An antibody Fv against a hemerythrin-like protein

The target was a hemerythrin-like domain-containing protein from Betaproteobacteria, with the sequence: MNMEWQEKYKIGNADIDASQKALFELSSQIASSDDWMTLRPMIVSLFKHMQTQFELEEALMAQVNFPGAQAHAQDHQNLLARLRDRSMDVGKGHMNKKAIVGVTTDWAHRHVVNQDAELAHYLAAWA

The starting binder was an antibody Fv made of these heavy-chain and light-chain variable domains: VH: QVQLVQSGAEVKKPGSSVKVSCKASGGTFSYFLIHWVRQAPGQGLEWIGRIAPFRDKTNYNQKFKGRATITADKSTSTAYMELSSLRSEDTAVYYCARGTEISFLRFGYWGQGTLVTVSS VL: QIQLTQSPSSLSASVGDRVTITCSASSSVRLIYWYQQKPGKAPKAWIYYTNNLQSGVPSRFSGSGSGTDYTLTISSLQPEDFATYYCQQNEGDIVTFGGGTKVEIK

Structure prediction before any mutation:
């Protein structure tokens, strides 16, 4: 599956859009790397970046009274929980790159396409 | 529980206007889009437009621009669709519809429909 | 505005048949929604986000597709599935529906 950022994924908030693009780029780098020493710090950065981005999205959703905020945030927690388990494995010396890429792929091709698109449409109506 | 209740059937002459109401109950009116969709006898669904009551912002199907006016009154939780310069082709059941909290863009709630008959 | 073309416009099939309805968009869309409508009734939400069944929808229904080409499939047609099915999209804050596919039981 292609992890390339596309302009159509923008939701219309400059800070979130830049963060999301950077997350796509980091996810792509992880998917294309086989070097353990390169992967370890990237996976730590991935979790922190995803967590921070989801916090920004949730703050925006609260600011604009997005009626889908609870369902959207629940999906964020599910993605973060899956990624947290894999990040803990890395700390114990076990790399499950396939599972990590599975989480980022699910985020990119389901969450961004479904939930973030609905937020984007709401923000356009809100503006 | 969300309900959308529409005004009753109307019979109109060509060249006149009709205004259909849609009263929402059970839930937060202001933050959901209210859509208007019509269906002529034996025909498919046709989107007329929508309103975002929290910003009083509308979007219309290009076909209906200039003839359709969608408004909302947040104090009564009621949306309105007015169609002017009526023709026989405007004979249809007119529906209002709303999204859900799980899927904002899905039409999860529909009004019962309002039959508008345009006859000479 | 993105046009949705449904095929076929109508079909007749026997109970137990596999039925496939297509929805083709004039340009790429991200999300397709499906509705079931029975005569004299308002449409009901049926499938959302391309492939998620609305609560209460039987598991014989499925949705798939991406880009411009989407499908609704009934794996084993039942008599209660007699209805007209519509696809819907909302790119660019403009909603369009497909022309509908009327499913009749032989």
């Amino acid at each position: 599956m292609n992890m390339e950022w596309q302009e159509k994924y923008k939701i219309g908030n400059a800070d979130i859009d830049a963060s999301q693009k950077a997350l796509f780029e980091l996810s792509s780098q992880i998917a294309s790397s086989d070097d353990w020493m390169t992967l370890r710090p990237m996976i730590v950065s991935l979790f922190k970046h995803m967590q921070t981005q989801f916090e920004l999205e949730e703050a925006l959703m609260a600011q604009v009274n997005f009626p889908g905020a609870q369902a959207h945030a629940q999906d964020h927690q599910n993605l973060l929980a899956r990624l947290r388990d894999r990040s803990m494995d890395v700390g114990k010396g076990h790399m499950n790159k396939k599972a990590i890429v599975g989480v980022t792929t699910d985020w990119a091709h389901r969450h961004v396409v479904n939930q973030d698109a609905e937020l984007a449409h709401y923000l356009a109506a809100w503006a | 529980q969300v309900q959308l209740v529409q005004s009753g059937a109307e019979v109109k002459k060509p060249g006149s206007s009709v205004k259909v109401s849609c009263k929402a109950s059970g839930g937060t009116f202001s933050y959901f889009l209210i859509h208007w969709v019509r269906q002529a006898p034996g025909q498919g669904l046709e989107w007329i437009g929508r309103i975002a009551p929290f910003r009083d912002k509308t979007n219309y199907n290009q076909k209906f621009k200039g003839r359709a006016t969608i408004t909302a009154d947040k104090s009564t939780s009621t949306a309105y669709m007015e169609l002017s310069s009526l023709r026989s082709e405007d004979t249809a059941v007119y529906y209002c519809a709303r999204g859900t909290e799980i899927s904002f863009l899905r039409f999860g709630y529909w009004g019962q429909g309002t039959l508008v008959t345009v006859s000479s | 505005q993105i046009q949705l073309t449904q095929s076929p416009s109508s079909l007749s099939a026997s109970v137990g048949d596999r039925v496939t309805i297509t929805c083709s968009a004039s340009s790429s869309v991200r999300l397709i929604y499906w509705y079931q409508q029975k005569p004299g009734k308002a449409p009901k939400a049926w499938i959302y986000y391309t492939n998620n069944l609305q609560s209460g929808v039987p598991s014989r229904f499925s949705g798939s597709g991406s880009g411009t080409d989407y499908t609704l499939t009934i794996s084993s047609l039942q008599p209660e599935d007699f209805a007209t099915y519509y696809c819907q999209q909302n790119e660019g804050d403009i909603v369009t529906f497909g022309g509908g596919t009327k499913v009749e039981i032989k």

The site comprised the target's C-terminal helical stretch from Val113 to Trp126, the terminal Ala127, a loop and its helical flanks from Val64 to Ala71, and an edge at Lys8 and Tyr9. In the starting design, heavy-chain CDR-H1 lay against the loop and CDR-H2 against the end of the helix. CDR-H3 reached between the loop and target Glu118, while the light chain covered the helix from Val113 to His121 and extended to Lys8.

Residues are numbered sequentially along each chain, without an antibody numbering scheme. Each mutant was made from, and compared with, the best design up to that point, called the baseline. All structures and effects on binding came from a structure prediction model, so they are presumably sensible estimates, but none was measured.

Heavy-chain p.Glu101Phe was predicted to bind far worse than the starting design. The glutamate, in CDR-H3, had only grazed target Pro67, Gly68 and Ala71, yet with phenylalanine the complex could not be modelled with confidence. Such light contacts did not explain so large an effect, although a bulky, nonpolar ring may have been a poor substitute for a charged group at the rim of the site.

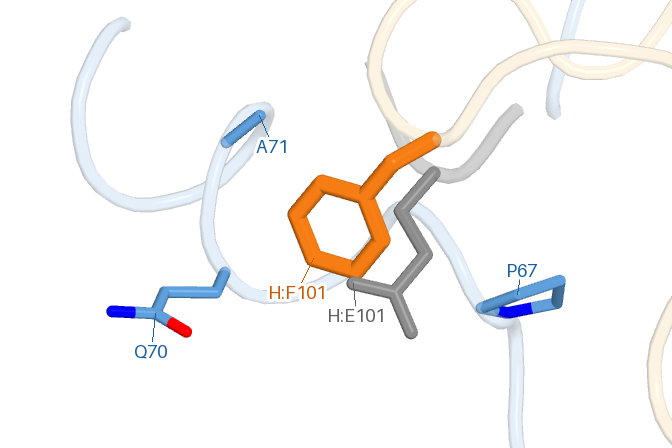
Heavy-chain p.Glu101Phe is shown with the old side chain in gray, the new one in orange, and target Pro67, Gln70 and Ala71 in blue. Each close-up shows one of several predicted models, with close polar atoms joined by dashes; a bond that most other predictions lack is treated as absent in the text.

With heavy-chain p.Phe54Met, in CDR-H2, computed binding went down. The phenylalanine had rested against target Trp126, and the mutant had no reliable placement on the target. Methionine is also hydrophobic, which suggested that the flat, rigid shape of the ring mattered beside the tryptophan.

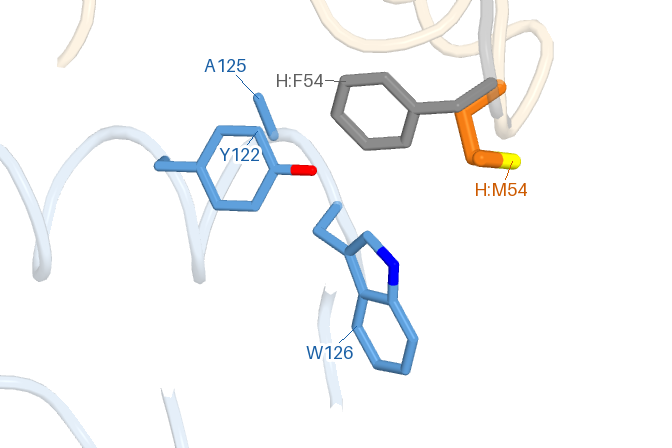
Heavy-chain p.Phe54Met is shown beside target Tyr122, Ala125 and Trp126.

The predicted effect of light-chain p.Asp93Gly was negative. This CDR-L3 aspartate had formed a hydrogen bond with target His121, and without it the binding mode became uncertain. Glycine has no side chain to offer the histidine and may also have loosened the loop.

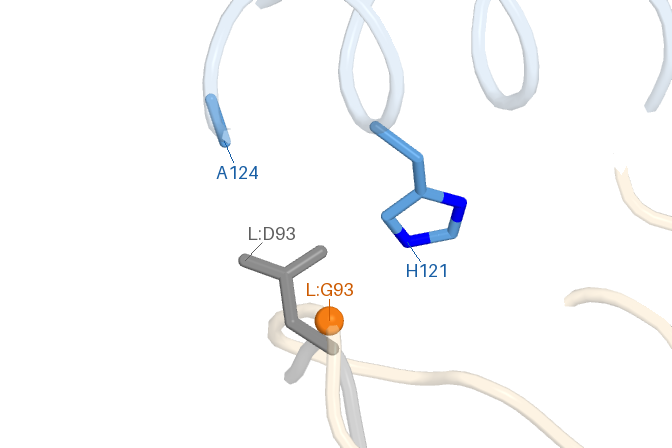
Light-chain p.Asp93Gly appears with target His121 and Ala124.

Light-chain p.Leu31Thr, in CDR-L1, was predicted to bind far better. Leucine had simply leaned on target Asn114, whereas threonine made a hydrogen bond to it. An asparagine amide can both donate and accept hydrogen bonds, so a small hydroxyl-bearing neighbour probably compensated it for lost water in a way that a hydrocarbon could not. This mutant became the baseline.

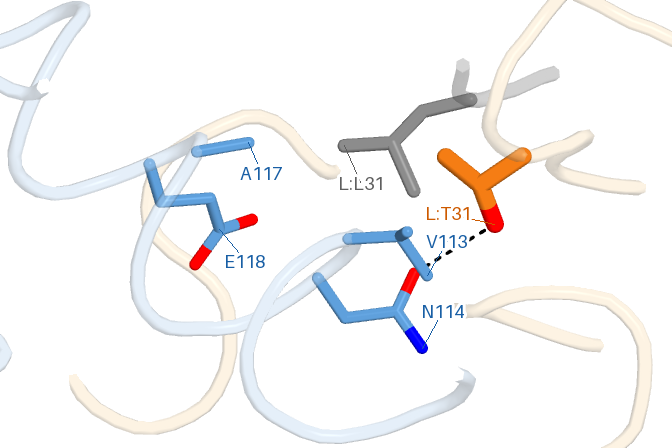
Light-chain p.Leu31Thr is drawn with target Val113, Asn114, Ala117 and Glu118.

Computed binding went down sharply with heavy-chain p.Tyr31Lys. In the baseline, this CDR-H1 tyrosine spread across target Asn65, Pro67, Tyr122 and Trp126, linking the loop to the helix. Lysine kept only the contact with Pro67, and new contacts between heavy-chain Lys57 and target Ala127 did not make up the difference. The flexible, charged side chain seemed unable to engage the aromatic side of this patch.

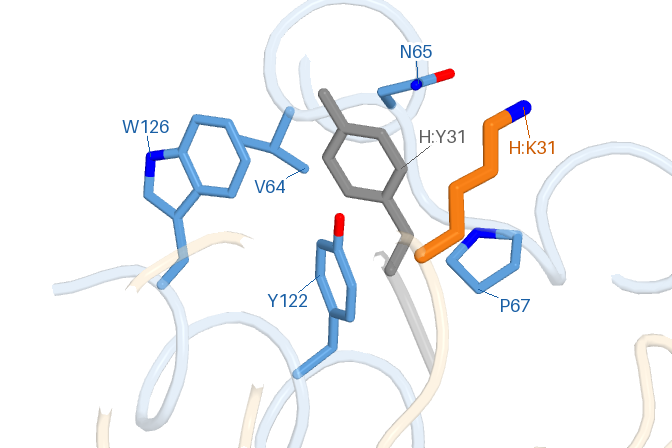
Heavy-chain p.Tyr31Lys is shown among target Val64, Asn65, Pro67, Tyr122 and Trp126.

The CDR-H1 mutant heavy-chain p.Tyr31Phe + p.Phe32Leu + p.Leu33Tyr was predicted to bind much worse, and it yielded no trustworthy complex. It removed the hydroxyl of Tyr31, took away the Phe32 ring that had lain on target Pro67, and enlarged Leu33, which had had no consistent contact with the target. Any of these could have disturbed the fit, and their effects could not be separated.

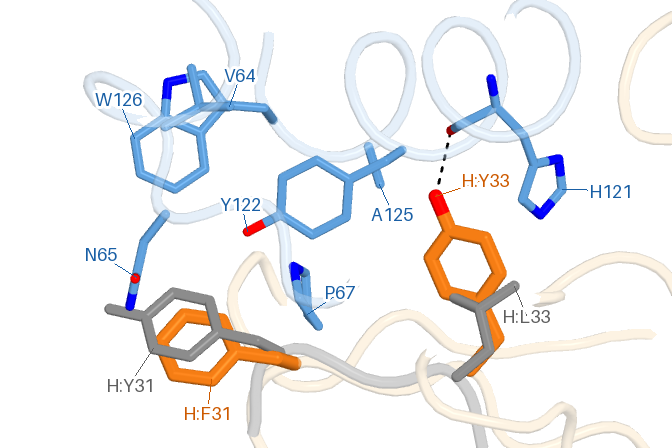
Heavy-chain p.Tyr31Phe and p.Leu33Tyr appear with target residues including Asn65, Pro67, His121, Tyr122 and Trp126.

Heavy-chain p.Lys57Tyr had a strongly negative predicted effect. From CDR-H2, the lysine had donated a hydrogen bond to the backbone of target Ala124 and lain along Ala125, while the tyrosine mutant could not be placed reliably. The C-terminal end of a helix exposes carbonyl oxygens, which plausibly suited a flexible, positively charged donor better than a stiff, neutral ring.

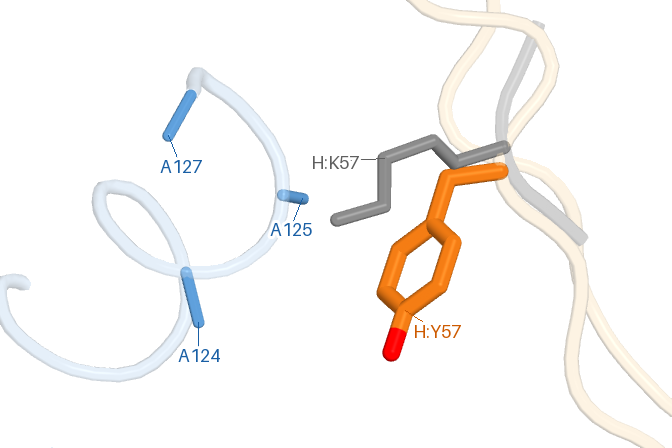
Heavy-chain p.Lys57Tyr is shown next to target Ala124, Ala125 and Ala127.

For heavy-chain p.Phe104Lys, computed binding fell steeply. This CDR-H3 phenylalanine had nestled among target Phe66, Pro67, Glu118 and Tyr122, with its backbone hydrogen-bonded to Glu118. No convincing arrangement emerged with lysine, probably because a charge is costly to bury among aromatic and proline rings.

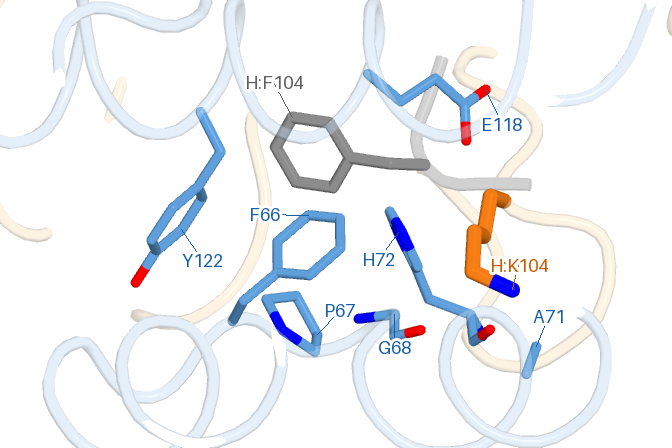
Heavy-chain p.Phe104Lys is laid onto the baseline's pose, with target residues including Phe66, Pro67, Glu118 and Tyr122.

Heavy-chain p.Tyr31His + p.Arg55Val + p.Phe104Ile, spanning all three heavy-chain CDRs, was predicted to bind worse. His31 retained only target Asn65 from the tyrosine's partners. Val55 still touched target Trp126 but lacked the arginine's hydrogen bond to its backbone. Ile104 preserved the phenylalanine's contacts, as might be expected of another hydrophobic residue. Elsewhere, heavy-chain Lys57 gained contact with target Ala127, and light-chain Arg30 with target Ala117. The losses pointed toward positions 31 and 55, but none of these mutations was tested alone.

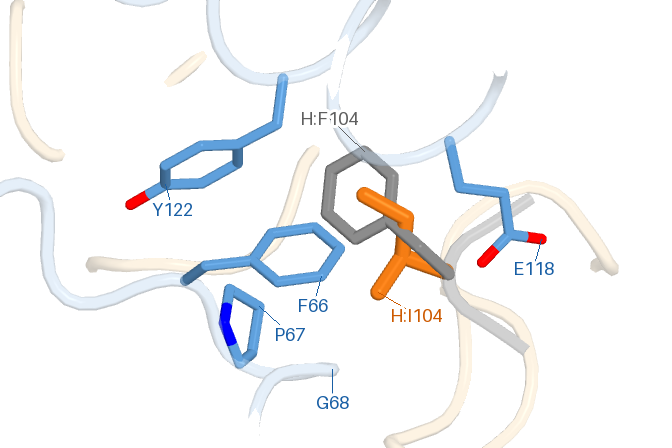
Heavy-chain p.Phe104Ile is drawn with target Phe66, Pro67, Gly68, Glu118 and Tyr122.

The predicted effect of heavy-chain p.Leu105Gln, in CDR-H3, was strongly negative. Leucine had lain against target Glu118 and His121 while its backbone formed a hydrogen bond to Glu118, and glutamine left the complex poorly defined. The compact nonpolar side chain may have been needed to seat the loop and shelter that bond from water.

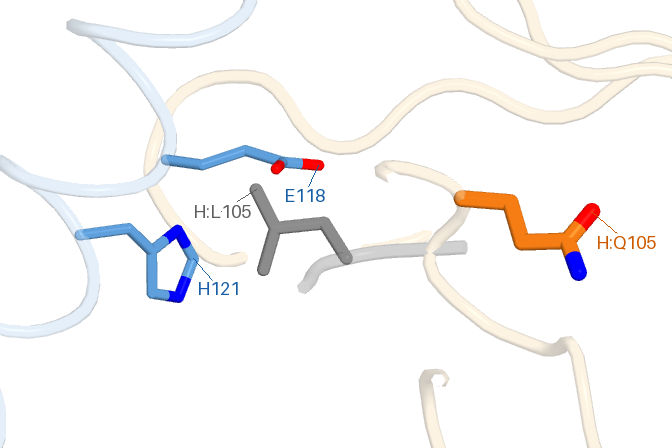
Heavy-chain p.Leu105Gln is superimposed on the baseline's pose beside target Glu118 and His121.

With light-chain p.Gly92Asp, computed binding went up. The CDR-L3 glycine had made no lasting contact with the target, and the aspartate only brushed His121, so the contacts offered little explanation. Replacing glycine may have steadied the loop. The mutation was carried forward in the baseline together with light-chain p.Leu31Thr.

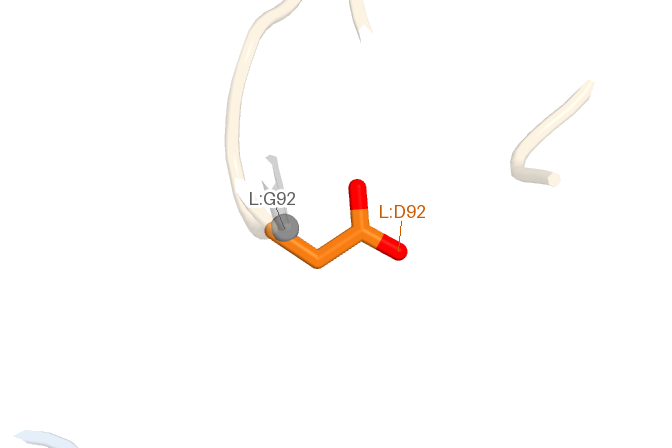
Light-chain p.Gly92Asp is shown with no target residue near enough to be drawn.

Heavy-chain p.Leu105Tyr was predicted to bind far worse. Tyrosine still met target His121, but gave up both the packing and the backbone hydrogen bond that leucine had made with Glu118. Heavy-chain Tyr31, Phe32 and Phe104 also lost their packing against target Asn65, Pro67 and Glu118, respectively, although light-chain Asn90 gained a hydrogen bond to target His121. Taken with the glutamine mutant, this suggested that the position tolerated neither extra polarity nor extra bulk.

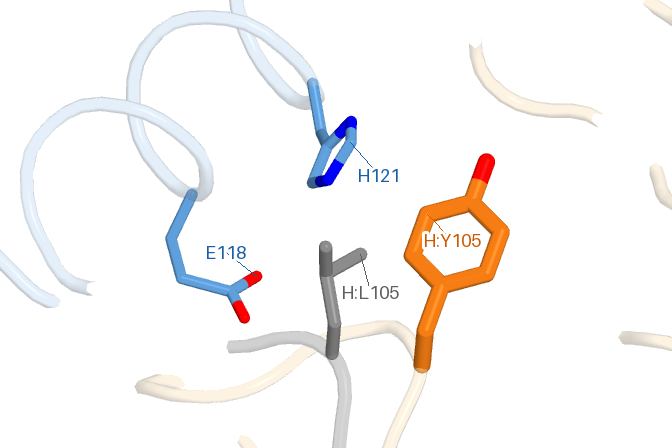
Heavy-chain p.Leu105Tyr appears with target Glu118 and His121.

Heavy-chain p.Tyr31Asn + p.Ile102Ala + p.Arg106Gly had a positive predicted effect. Asn31 gave up the tyrosine's contacts with target Trp126 and Asn65, the latter by then including a hydrogen bond. It stayed against target Pro67, however, and formed a hydrogen bond to Tyr122, keeping a link between loop and helix that lysine and histidine had lacked. In CDR-H3, Ile102 had skimmed target Ala71 and Glu118, and alanine skimmed only Ala71. Position 106 remained in marginal contact with target Glu118, and heavy-chain Ser103 lost its hydrogen bond to that residue. The gain could have come from the new bond or from a less crowded CDR-H3, and no single mutation could be credited. All three entered the baseline.

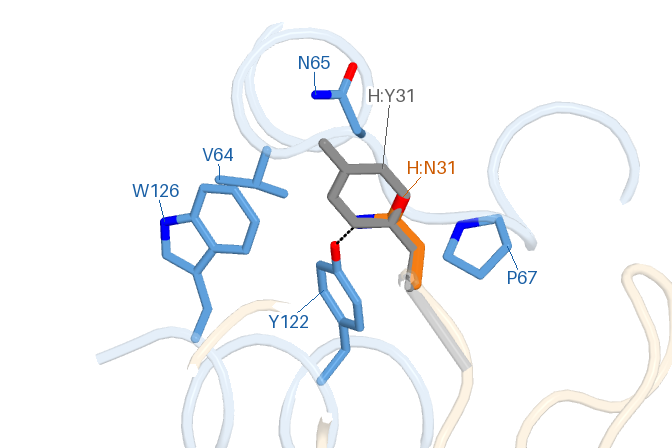
Heavy-chain p.Tyr31Asn is shown among target Val64, Asn65, Pro67, Tyr122 and Trp126.

Computed binding went down with light-chain p.Glu91Asn. The CDR-L3 glutamate had been just within reach of target Lys8 and His121, while asparagine held no regular contact. Light-chain Arg30 exchanged its hold on target Lys8 for Ala117 and the backbone of Val113, and light-chain Asn90 lost a backbone hydrogen bond to target His121. The negative charge may have helped to organize this corner, where a binder arginine approached a target lysine.

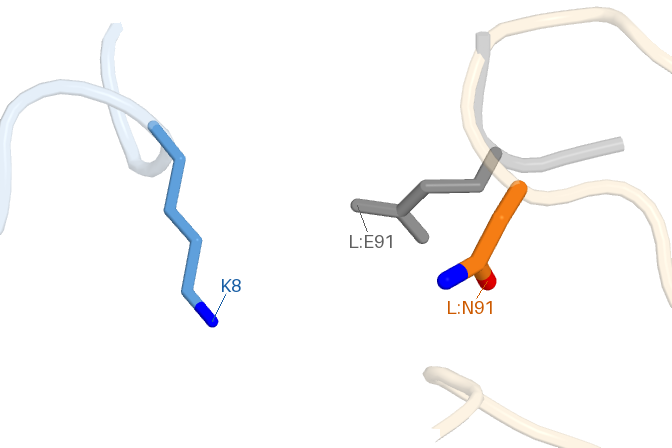
Light-chain p.Glu91Asn is drawn with target Lys8.

Heavy-chain p.Glu101Met was predicted to bind much worse. In this baseline the glutamate rested on target Pro67, and the methionine mutant gave no dependable model of the complex. Since methionine is close to glutamate in size, loss of the carboxylate was a likelier common cause than bulk for this result and the earlier one with phenylalanine, although no charged partner on the target was evident.

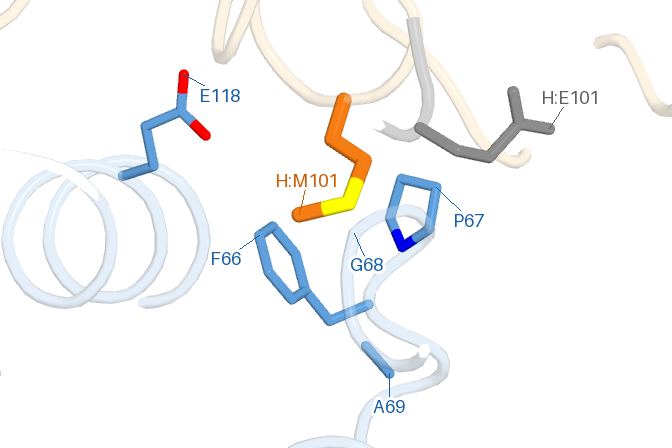
Heavy-chain p.Glu101Met is laid onto the baseline's pose, with target Phe66, Pro67, Gly68, Ala69 and Glu118.

The best design of the series combined heavy-chain p.Tyr31Asn + p.Ile102Ala + p.Arg106Gly with light-chain p.Leu31Thr + p.Gly92Asp. It was predicted to bind far better than the starting design, and its interface was modelled with confidence. Its sequence was: VH: QVQLVQSGAEVKKPGSSVKVSCKASGGTFSNFLIHWVRQAPGQGLEWIGRIAPFRDKTNYNQKFKGRATITADKSTSTAYMELSSLRSEDTAVYYCARGTEASFLGFGYWGQGTLVTVSS VL: QIQLTQSPSSLSASVGDRVTITCSASSSVRTIYWYQQKPGKAPKAWIYYTNNLQSGVPSRFSGSGSGTDYTLTISSLQPEDFATYYCQQNEDDIVTFGGGTKVEIK

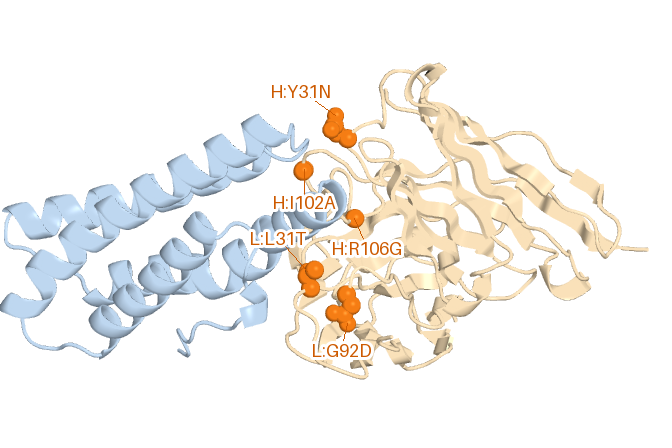
The whole final complex is shown with the target in pale blue, the binder in pale orange, and the side chains that differ from the start as orange spheres.

Overall, the predictions favored a hydrophobic centre surrounded by well-matched polar groups. At the centre, heavy-chain Phe104 lay against target Phe66, Pro67 and Tyr122, and heavy-chain Leu105 against Glu118 and His121. The backbones of both, along with light-chain Tyr33 and Tyr49, formed hydrogen bonds to target Glu118. At the end of the helix, the favored arrangement was an aromatic ring at heavy-chain position 54 beside target Trp126, with heavy-chain Arg55 and Lys57 donating hydrogen bonds to the target backbone.

Toward the edges, the predictions favored a small hydrogen-bonding side chain at light-chain position 31, facing target Asn114, and a residue at heavy-chain position 31 that reached both target Pro67 and Tyr122. Acidic residues were preferred at heavy-chain position 101 and light-chain positions 91 to 93, even where direct contact was slight. The changes to avoid were a charge at heavy-chain position 104, a polar or larger residue at 105, lysine at 31, methionine at 54, tyrosine at 57 and a nonpolar residue at 101, as well as glycine at light-chain position 92 or 93.